Biochemist: The target is the tetracyclin repressor-like C-terminal domain-containing protein from Paenibacillus soyae. The site is a mostly helical surface with a few loop residues, and the binder is a 68-residue minibinder.

Target sequence: MPQIESSMPRFHQPLQLARNTAVEADDGYLALREDAVAAHGRFAALIQSILDKGVDNGELQPDMGTEAVASFIVSSIEGGVMSSRLTQDNKHVEFVIQHIGLVLSAYKIRD

Starting binder: MSEELKELLKEAMGGGAETAIEAILAILEEILEAVEEEEEGDEDEEEVRERIRERLEAIFKIIEYHLS

The two are predicted to dock like this:
Amino acid sequence: MPQIESSMPRFHQPLQLARNTAVEADDGYLALREDAVAAHGRFAALIQSILDKGVDNGELQPDMGTEAVASFIVSSIEGGVMSSRLTQDNKHVEFVIQHIGLVLSAYKIRD
Amino acid sequence: MSEELKELLKEAMGGGAETAIEAILAILEEILEAVEEEEEGDEDEEEVRERIRERLEAIFKIIEYHLS
């Protein structure tokens, strides 16, 4: 029995929008796929850098594992977006964002 | 720029790493909503693109501030 998701006309629209701004460089159609993968890695690295600054500044616990937490944040957002698009209900990404906040609060150093 | 976005930027600039990440994620959620509005409706594509562009710029400003 065909599923309605398998007939959906589009997917990954936020990533597609970011790729469209990069298309003005004439260098290659194939670079657009690599740009999407690189964008995932760059986003995780940027989140990790902010977490590392929080550790260095005494705001976040030094043993929290900033690489692991950054990976969790980005992977959770991607999963929440996928679930929200599949079900056409944004609650899934909202749940993810709420729980990322709980994780960050758990690692916050108390005054 | 919308008043909500200005408030998120102000909170991100005045807070630490936790506040910055929470603001980035809230702005990301607004981008996802704007994409949905374009897909569902008759929204002016240029207005939606401008809303998305403003929010992407805001995310990068938060990142630059906290990494400087």

Structural biologist: Every structure and binding effect here comes from a prediction model, so treat each as a plausible guess, not a measurement.

Biochemist: Each variant mutates the binder and is compared with the best design so far, initially the starting one. Take I24V. In helix 2, I24 grazes target F43 and I50. What happens to binding?

Structural biologist: Predicted binding decreases, and no reliable pose emerges. Even that light contact may need isoleucine's extra carbon.

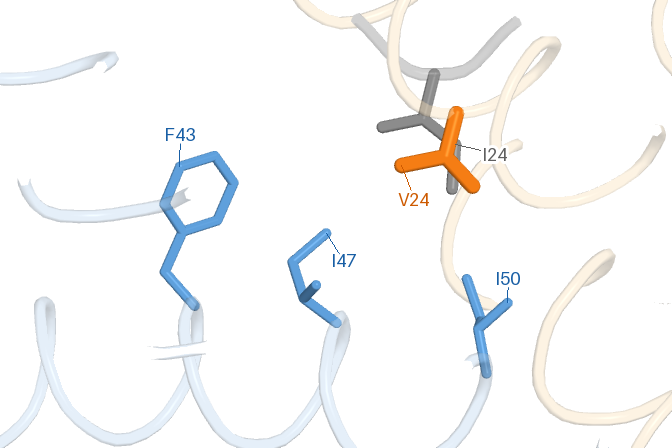
I24V near target F43, I47 and I50, with the old side chain gray, the new one orange and target residues blue. These views use one predicted model apiece and draw its polar contacts as dashes; the text counts only contacts that most of the models share.

Biochemist: A17, in the same helix, rests on target I50 and makes a backbone hydrogen bond to target E59. Is A17Y a good idea?

Structural biologist: A bad idea: predicted binding drops and the placement becomes uncertain. The ring probably won't fit where the backbone comes so close.

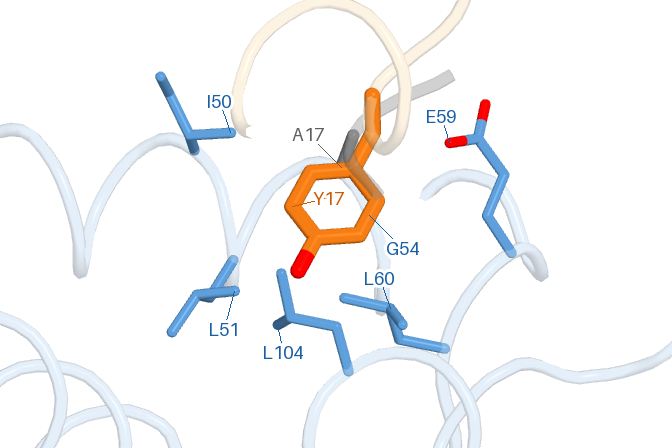
A17Y with target I50, E59 and L60.

Biochemist: L25, also in helix 2, packs against target I77, I97 and I100. Does L25F cost us anything?

Structural biologist: Yes, modelled binding falls, with no dependable pose. Phenylalanine is hydrophobic too, but may be the wrong shape between those isoleucines.

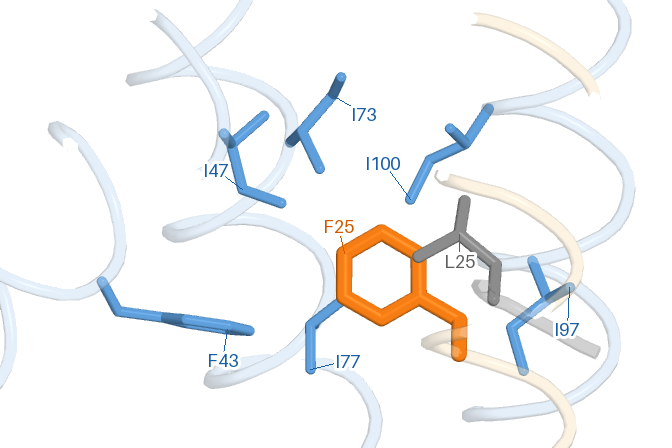
L25F among target I77, I97 and I100.

Biochemist: E39 forms salt bridges with target R10 and R85, and L67 in helix 3 lies against target S49 and I50. Does E39R with L67M weaken or strengthen the grip?

Structural biologist: It is predicted to weaken it, leaving the pose unresolved. An arginine facing arginines could be repelled, though the methionine may contribute.

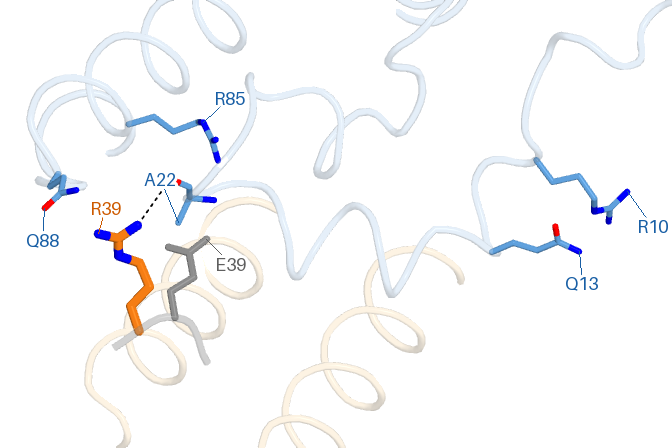
E39R with target R10 and R85.

Biochemist: Predict the consequence of V35E with F60M. Neither V35 in helix 2 nor F60 in helix 3 touches the target consistently.

Structural biologist: Probably stronger engagement, so both carry forward. E35 brushes target Q16, M60 has no steady contact, and E39 loses its bridge to target R85. These contacts don't explain the gain, and neither mutation can be singled out.

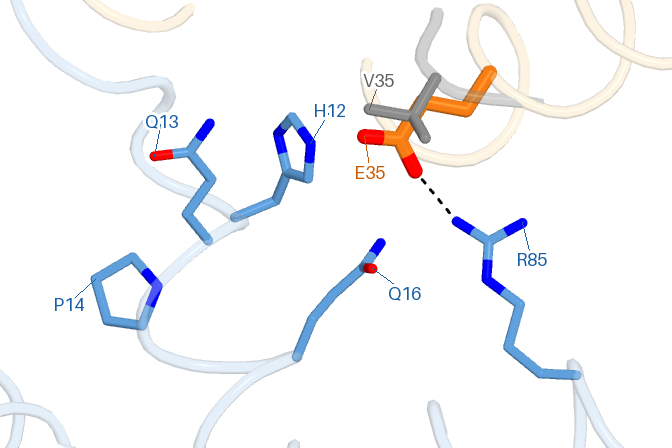
V35E with target P14, Q16 and R85.

Biochemist: On that design, binder E39 and I59 both lack lasting target contacts. What happens with E39L and I59A?

Structural biologist: Computed binding decreases, and the binder can't be placed reliably. Contacts give no explanation, though shortening I59 might loosen the binder's own fold.

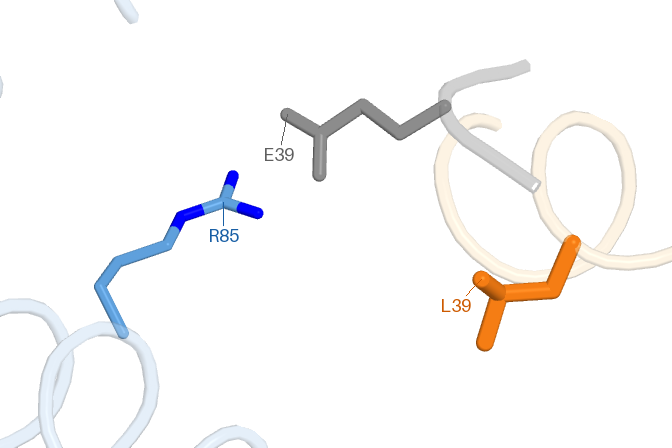
E39L near target R85, with the variant laid onto the earlier design's pose.

Biochemist: I21 in helix 2 nestles against target I50, L51 and L104. Is I21V a good or bad idea?

Structural biologist: Neither, really: predicted binding holds steady, so I21 stays. Of the three, valine keeps only L104, but the pose shifts and binder L25 reaches target I73, perhaps compensating.

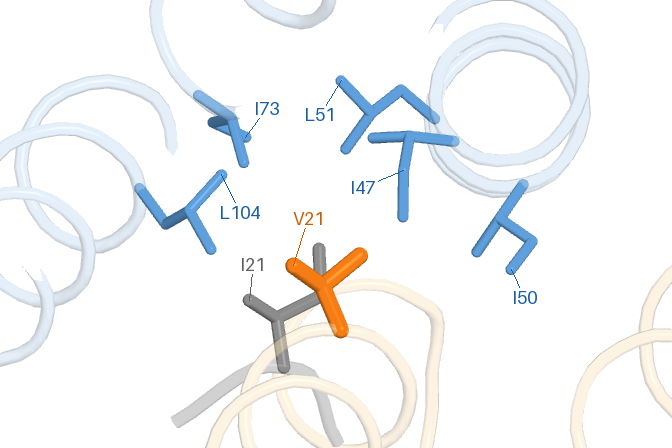
I21V with target I50, L51, I73 and L104.

Biochemist: L28, further along, lightly touches target F11 and F43. Is there a cost to L28Y?

Structural biologist: Yes, a large predicted loss, with no trustworthy pose. Tyrosine may be too bulky, or its hydroxyl may lack a partner.

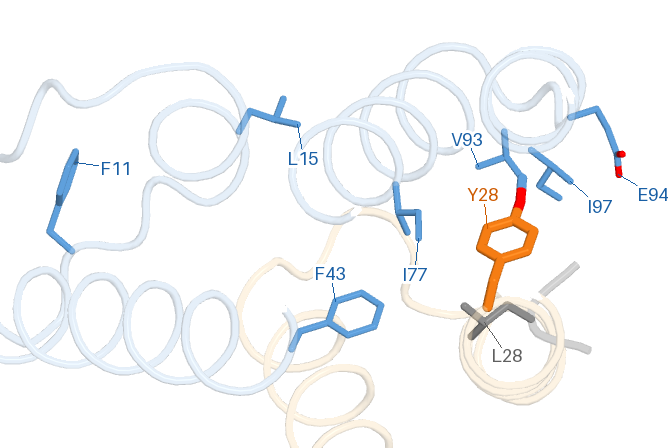
L28Y with target F11, F43 and I77.

Biochemist: L32 skims target V81 and V93, and E35 skims target Q16. What do L32S and E35Q together do to the grip?

Structural biologist: They weaken it sharply in the model, and the pose is uncertain. I suspect serine gives up useful hydrophobic contact, but the lost charge could matter too.

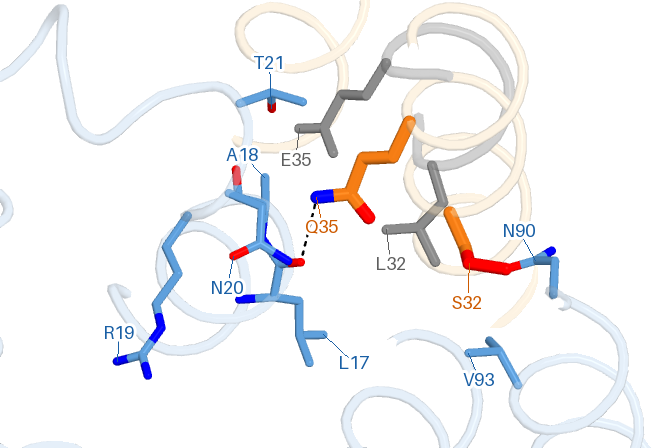
L32S and E35Q with target L17, A18, N90 and V93.

Biochemist: E18 lies against target L104 and K108, forming a salt bridge with the lysine. Its backbone hydrogen-bonds to target E59, whose negative charge sits near its own. Your prediction for E18I?

Structural biologist: Probably much stronger engagement, making this the best design so far. The pose shifts, and I18 keeps the backbone bond while packing on target L60, L104 and K108. Added hydrophobic contact and relief from repulsion likely outweigh the lost salt bridge.

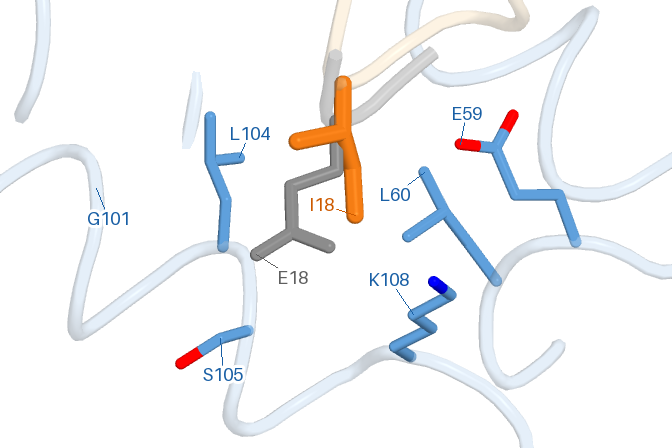
E18I with target E59, L60, L104 and K108.

Biochemist: E36 in helix 2 hydrogen-bonds to target N90. What happens to binding with E36Y?

Structural biologist: Predicted binding stays put, so the mutation isn't kept. Tyrosine just brushes target Q88 and N90, and binder L28 loses contact with target L15. The hydrogen bond seems dispensable.

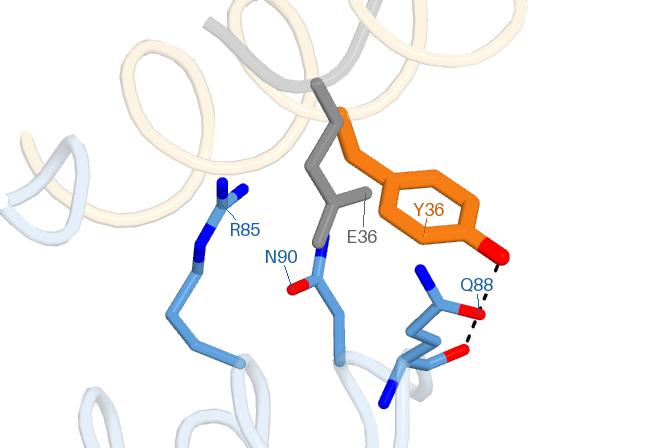
E36Y with target R85, Q88 and N90.

Biochemist: A17 still sits on target I50, its backbone bonded to target E59. Good idea or bad, A17R?

Structural biologist: Bad: predicted binding drops steeply. The binder adopts a different pose, with arginine merely grazing target N57. Like tyrosine, it probably needs too much room.

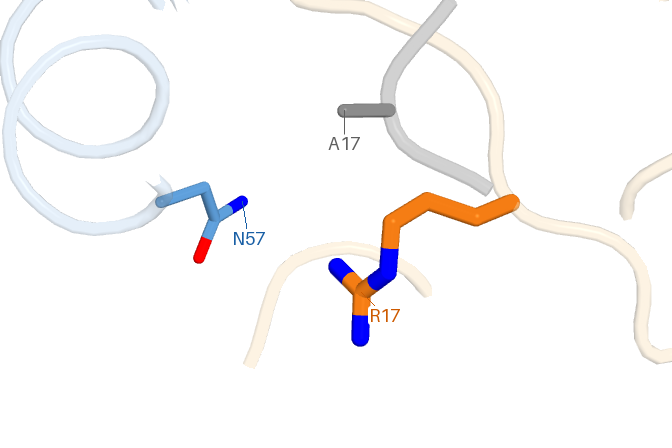
A17R near target N57, with the old binder laid onto the new pose.

Biochemist: Does I24N cost anything, given I24's light contact with target F43 and I50?

Structural biologist: Yes, modelled binding falls heavily and no convincing pose remains. Taken with valine, that suggests both size and hydrophobicity count here.

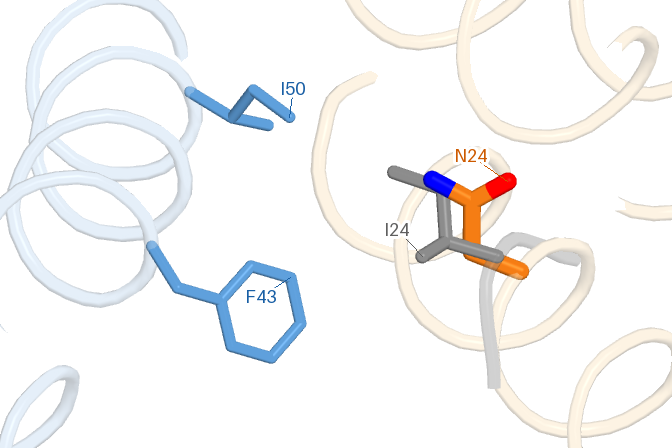
I24N with target F43 and I50.

Biochemist: H66 in helix 3 makes a backbone hydrogen bond to target K53. Does H66D loosen or tighten the grip?

Structural biologist: It is expected to loosen it. D66 keeps that bond and packs on target I50, but the pose shifts and binder L28 leaves target L15. A carboxylate may sit poorly against isoleucine.

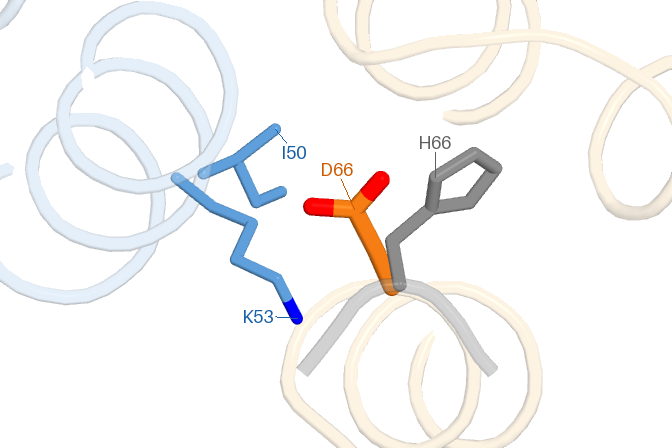
H66D with target I50 and K53.

Biochemist: L32 now packs on target V81, while R53 in helix 3 has no regular target partner. Predict the effect of L32H with R53K.

Structural biologist: Probably far weaker engagement. In a different pose, H32 meets target V93, E94 and I97, and the new lysine grazes target D35. Both polar replacements of L32 hint that leucine matters, but each comes with a second mutation.

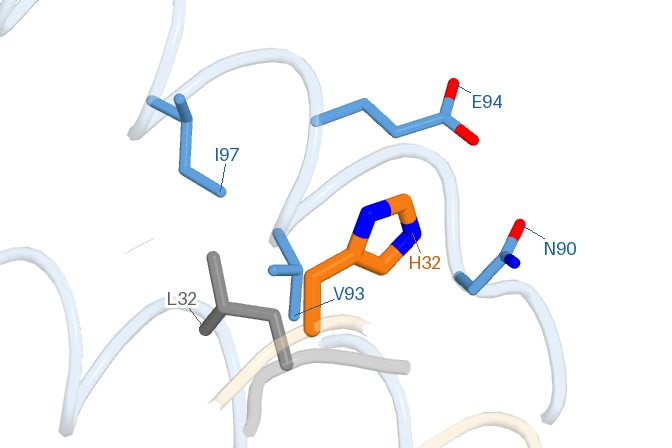
L32H with target V93, E94 and I97, the old binder laid onto the new pose.

Biochemist: Back to E36 and its hydrogen bond with target N90. What does E36L do?

Structural biologist: Predicted binding increases, and the mutation is kept. Leucine packs on target R85, Q88 and N90. As the pose shifts, binder L25, E29 and L32 gain target I73, V93 and N90 respectively, and binder E33 is no longer near target E94's like charge. Leucine may fit along those polar side chains more snugly than tyrosine.

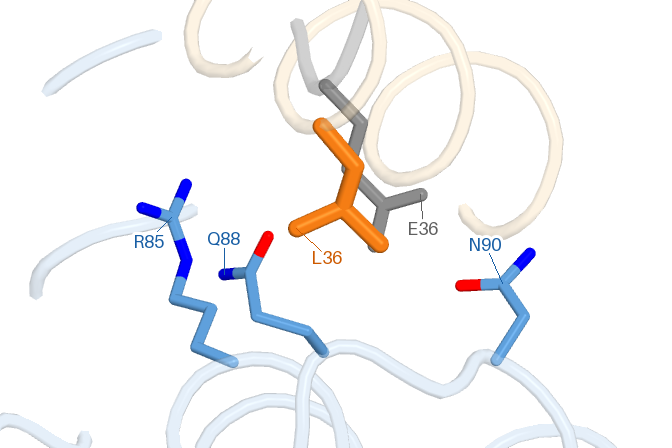
E36L with target R85, Q88 and N90.

Biochemist: I21 contacts target I50, L51 and L104, and L56 in helix 3 rests on target A18. Is I21T with L56M a good idea?

Structural biologist: No, predicted binding plunges and the placement is unreliable. Since similarly sized valine is tolerated at 21, threonine's hydroxyl is a suspect, though L56M can't be excluded.

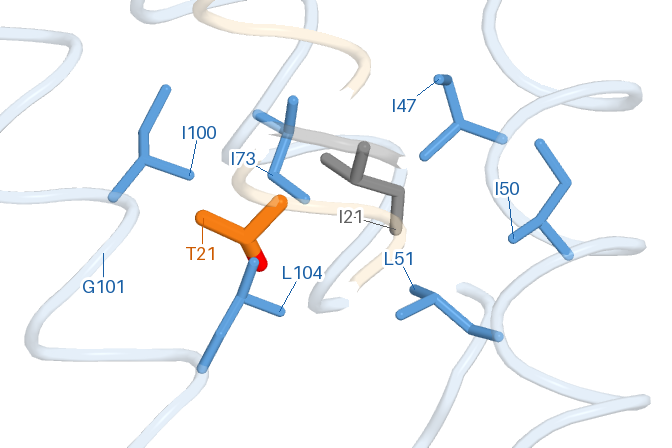
I21T among target I50, L51 and L104, with the variant laid onto the earlier design's pose.

Biochemist: Does A17N cost us anything? The alanine retains its contact with target I50 and backbone bond to target E59.

Structural biologist: Yes, a great deal of computed binding. The binder sits differently, and asparagine finds no steady partner. All three replacements are larger than alanine, which suggests a tight space.

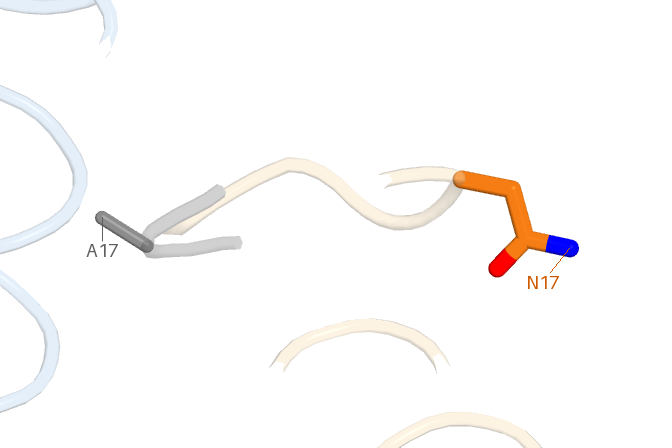
A17N, with the old binder laid onto the new pose and no target residue close enough to draw.

Biochemist: In helix 2, A26 has no consistent target contact, while E29 packs on target V93, E94 and I97, close to E94's like charge. Does A26E with E29K weaken or strengthen the grip?

Structural biologist: Neither: the predicted grip is essentially unchanged, so the pair isn't kept. K29 retains the packing and forms a salt bridge with target E94, E26 brushes target I97, and binder E33 hydrogen-bonds to target N90. Water may compete for those polar contacts, limiting their value.

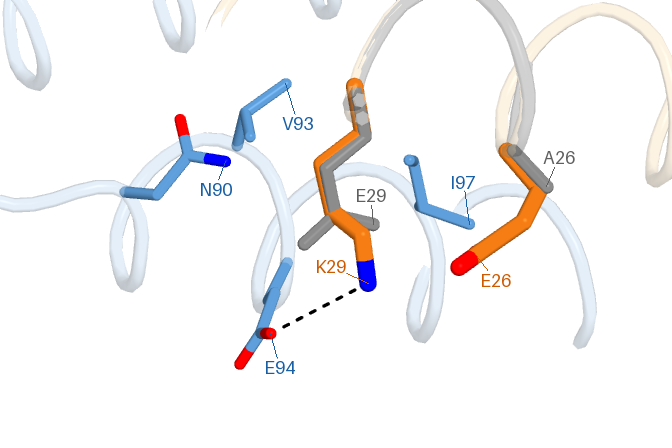
A26E and E29K with target N90, V93, E94 and I97.

Biochemist: Which design comes out best overall?

Structural biologist: The one carrying E18I, V35E, E36L and F60M. It is predicted to bind far better than the start, with a confidently modelled interface.

Final binder: MSEELKELLKEAMGGGAITAIEAILAILEEILEAELEEEEGDEDEEEVRERIRERLEAIMKIIEYHLS

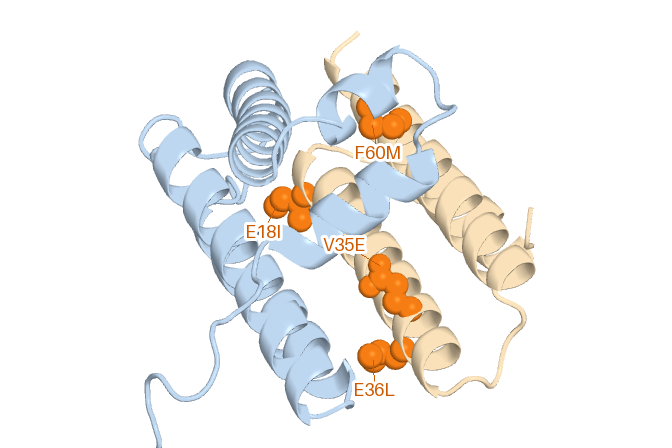
The final complex, with the target pale blue, the binder pale orange and side chains that differ from the start as orange spheres.

Biochemist: So what does this target want from a binder?

Structural biologist: The predictions favor an aliphatic stripe along helix 2. That means small alanine at 17, with its backbone near target E59, and isoleucine at 18 against target L60 and L104. Position 21 takes isoleucine or valine, and 24 prefers isoleucine. Leucine suits 25 among the target's isoleucines, 28 against target F43, 36 against target R85, Q88 and N90, and probably 32 against target V81 and V93.

Binder E35 and E39 both end up in salt bridges with target R85, though neither is tested alone. Helix 3 adds L56, I63 and L67 against target A18, L46 and I50. The predictions argue against enlarging 17, aromatic rings at 25 or 28, polar groups in the middle of the stripe, and aspartate at 66. They also give no reason to assume that an extra salt bridge helps.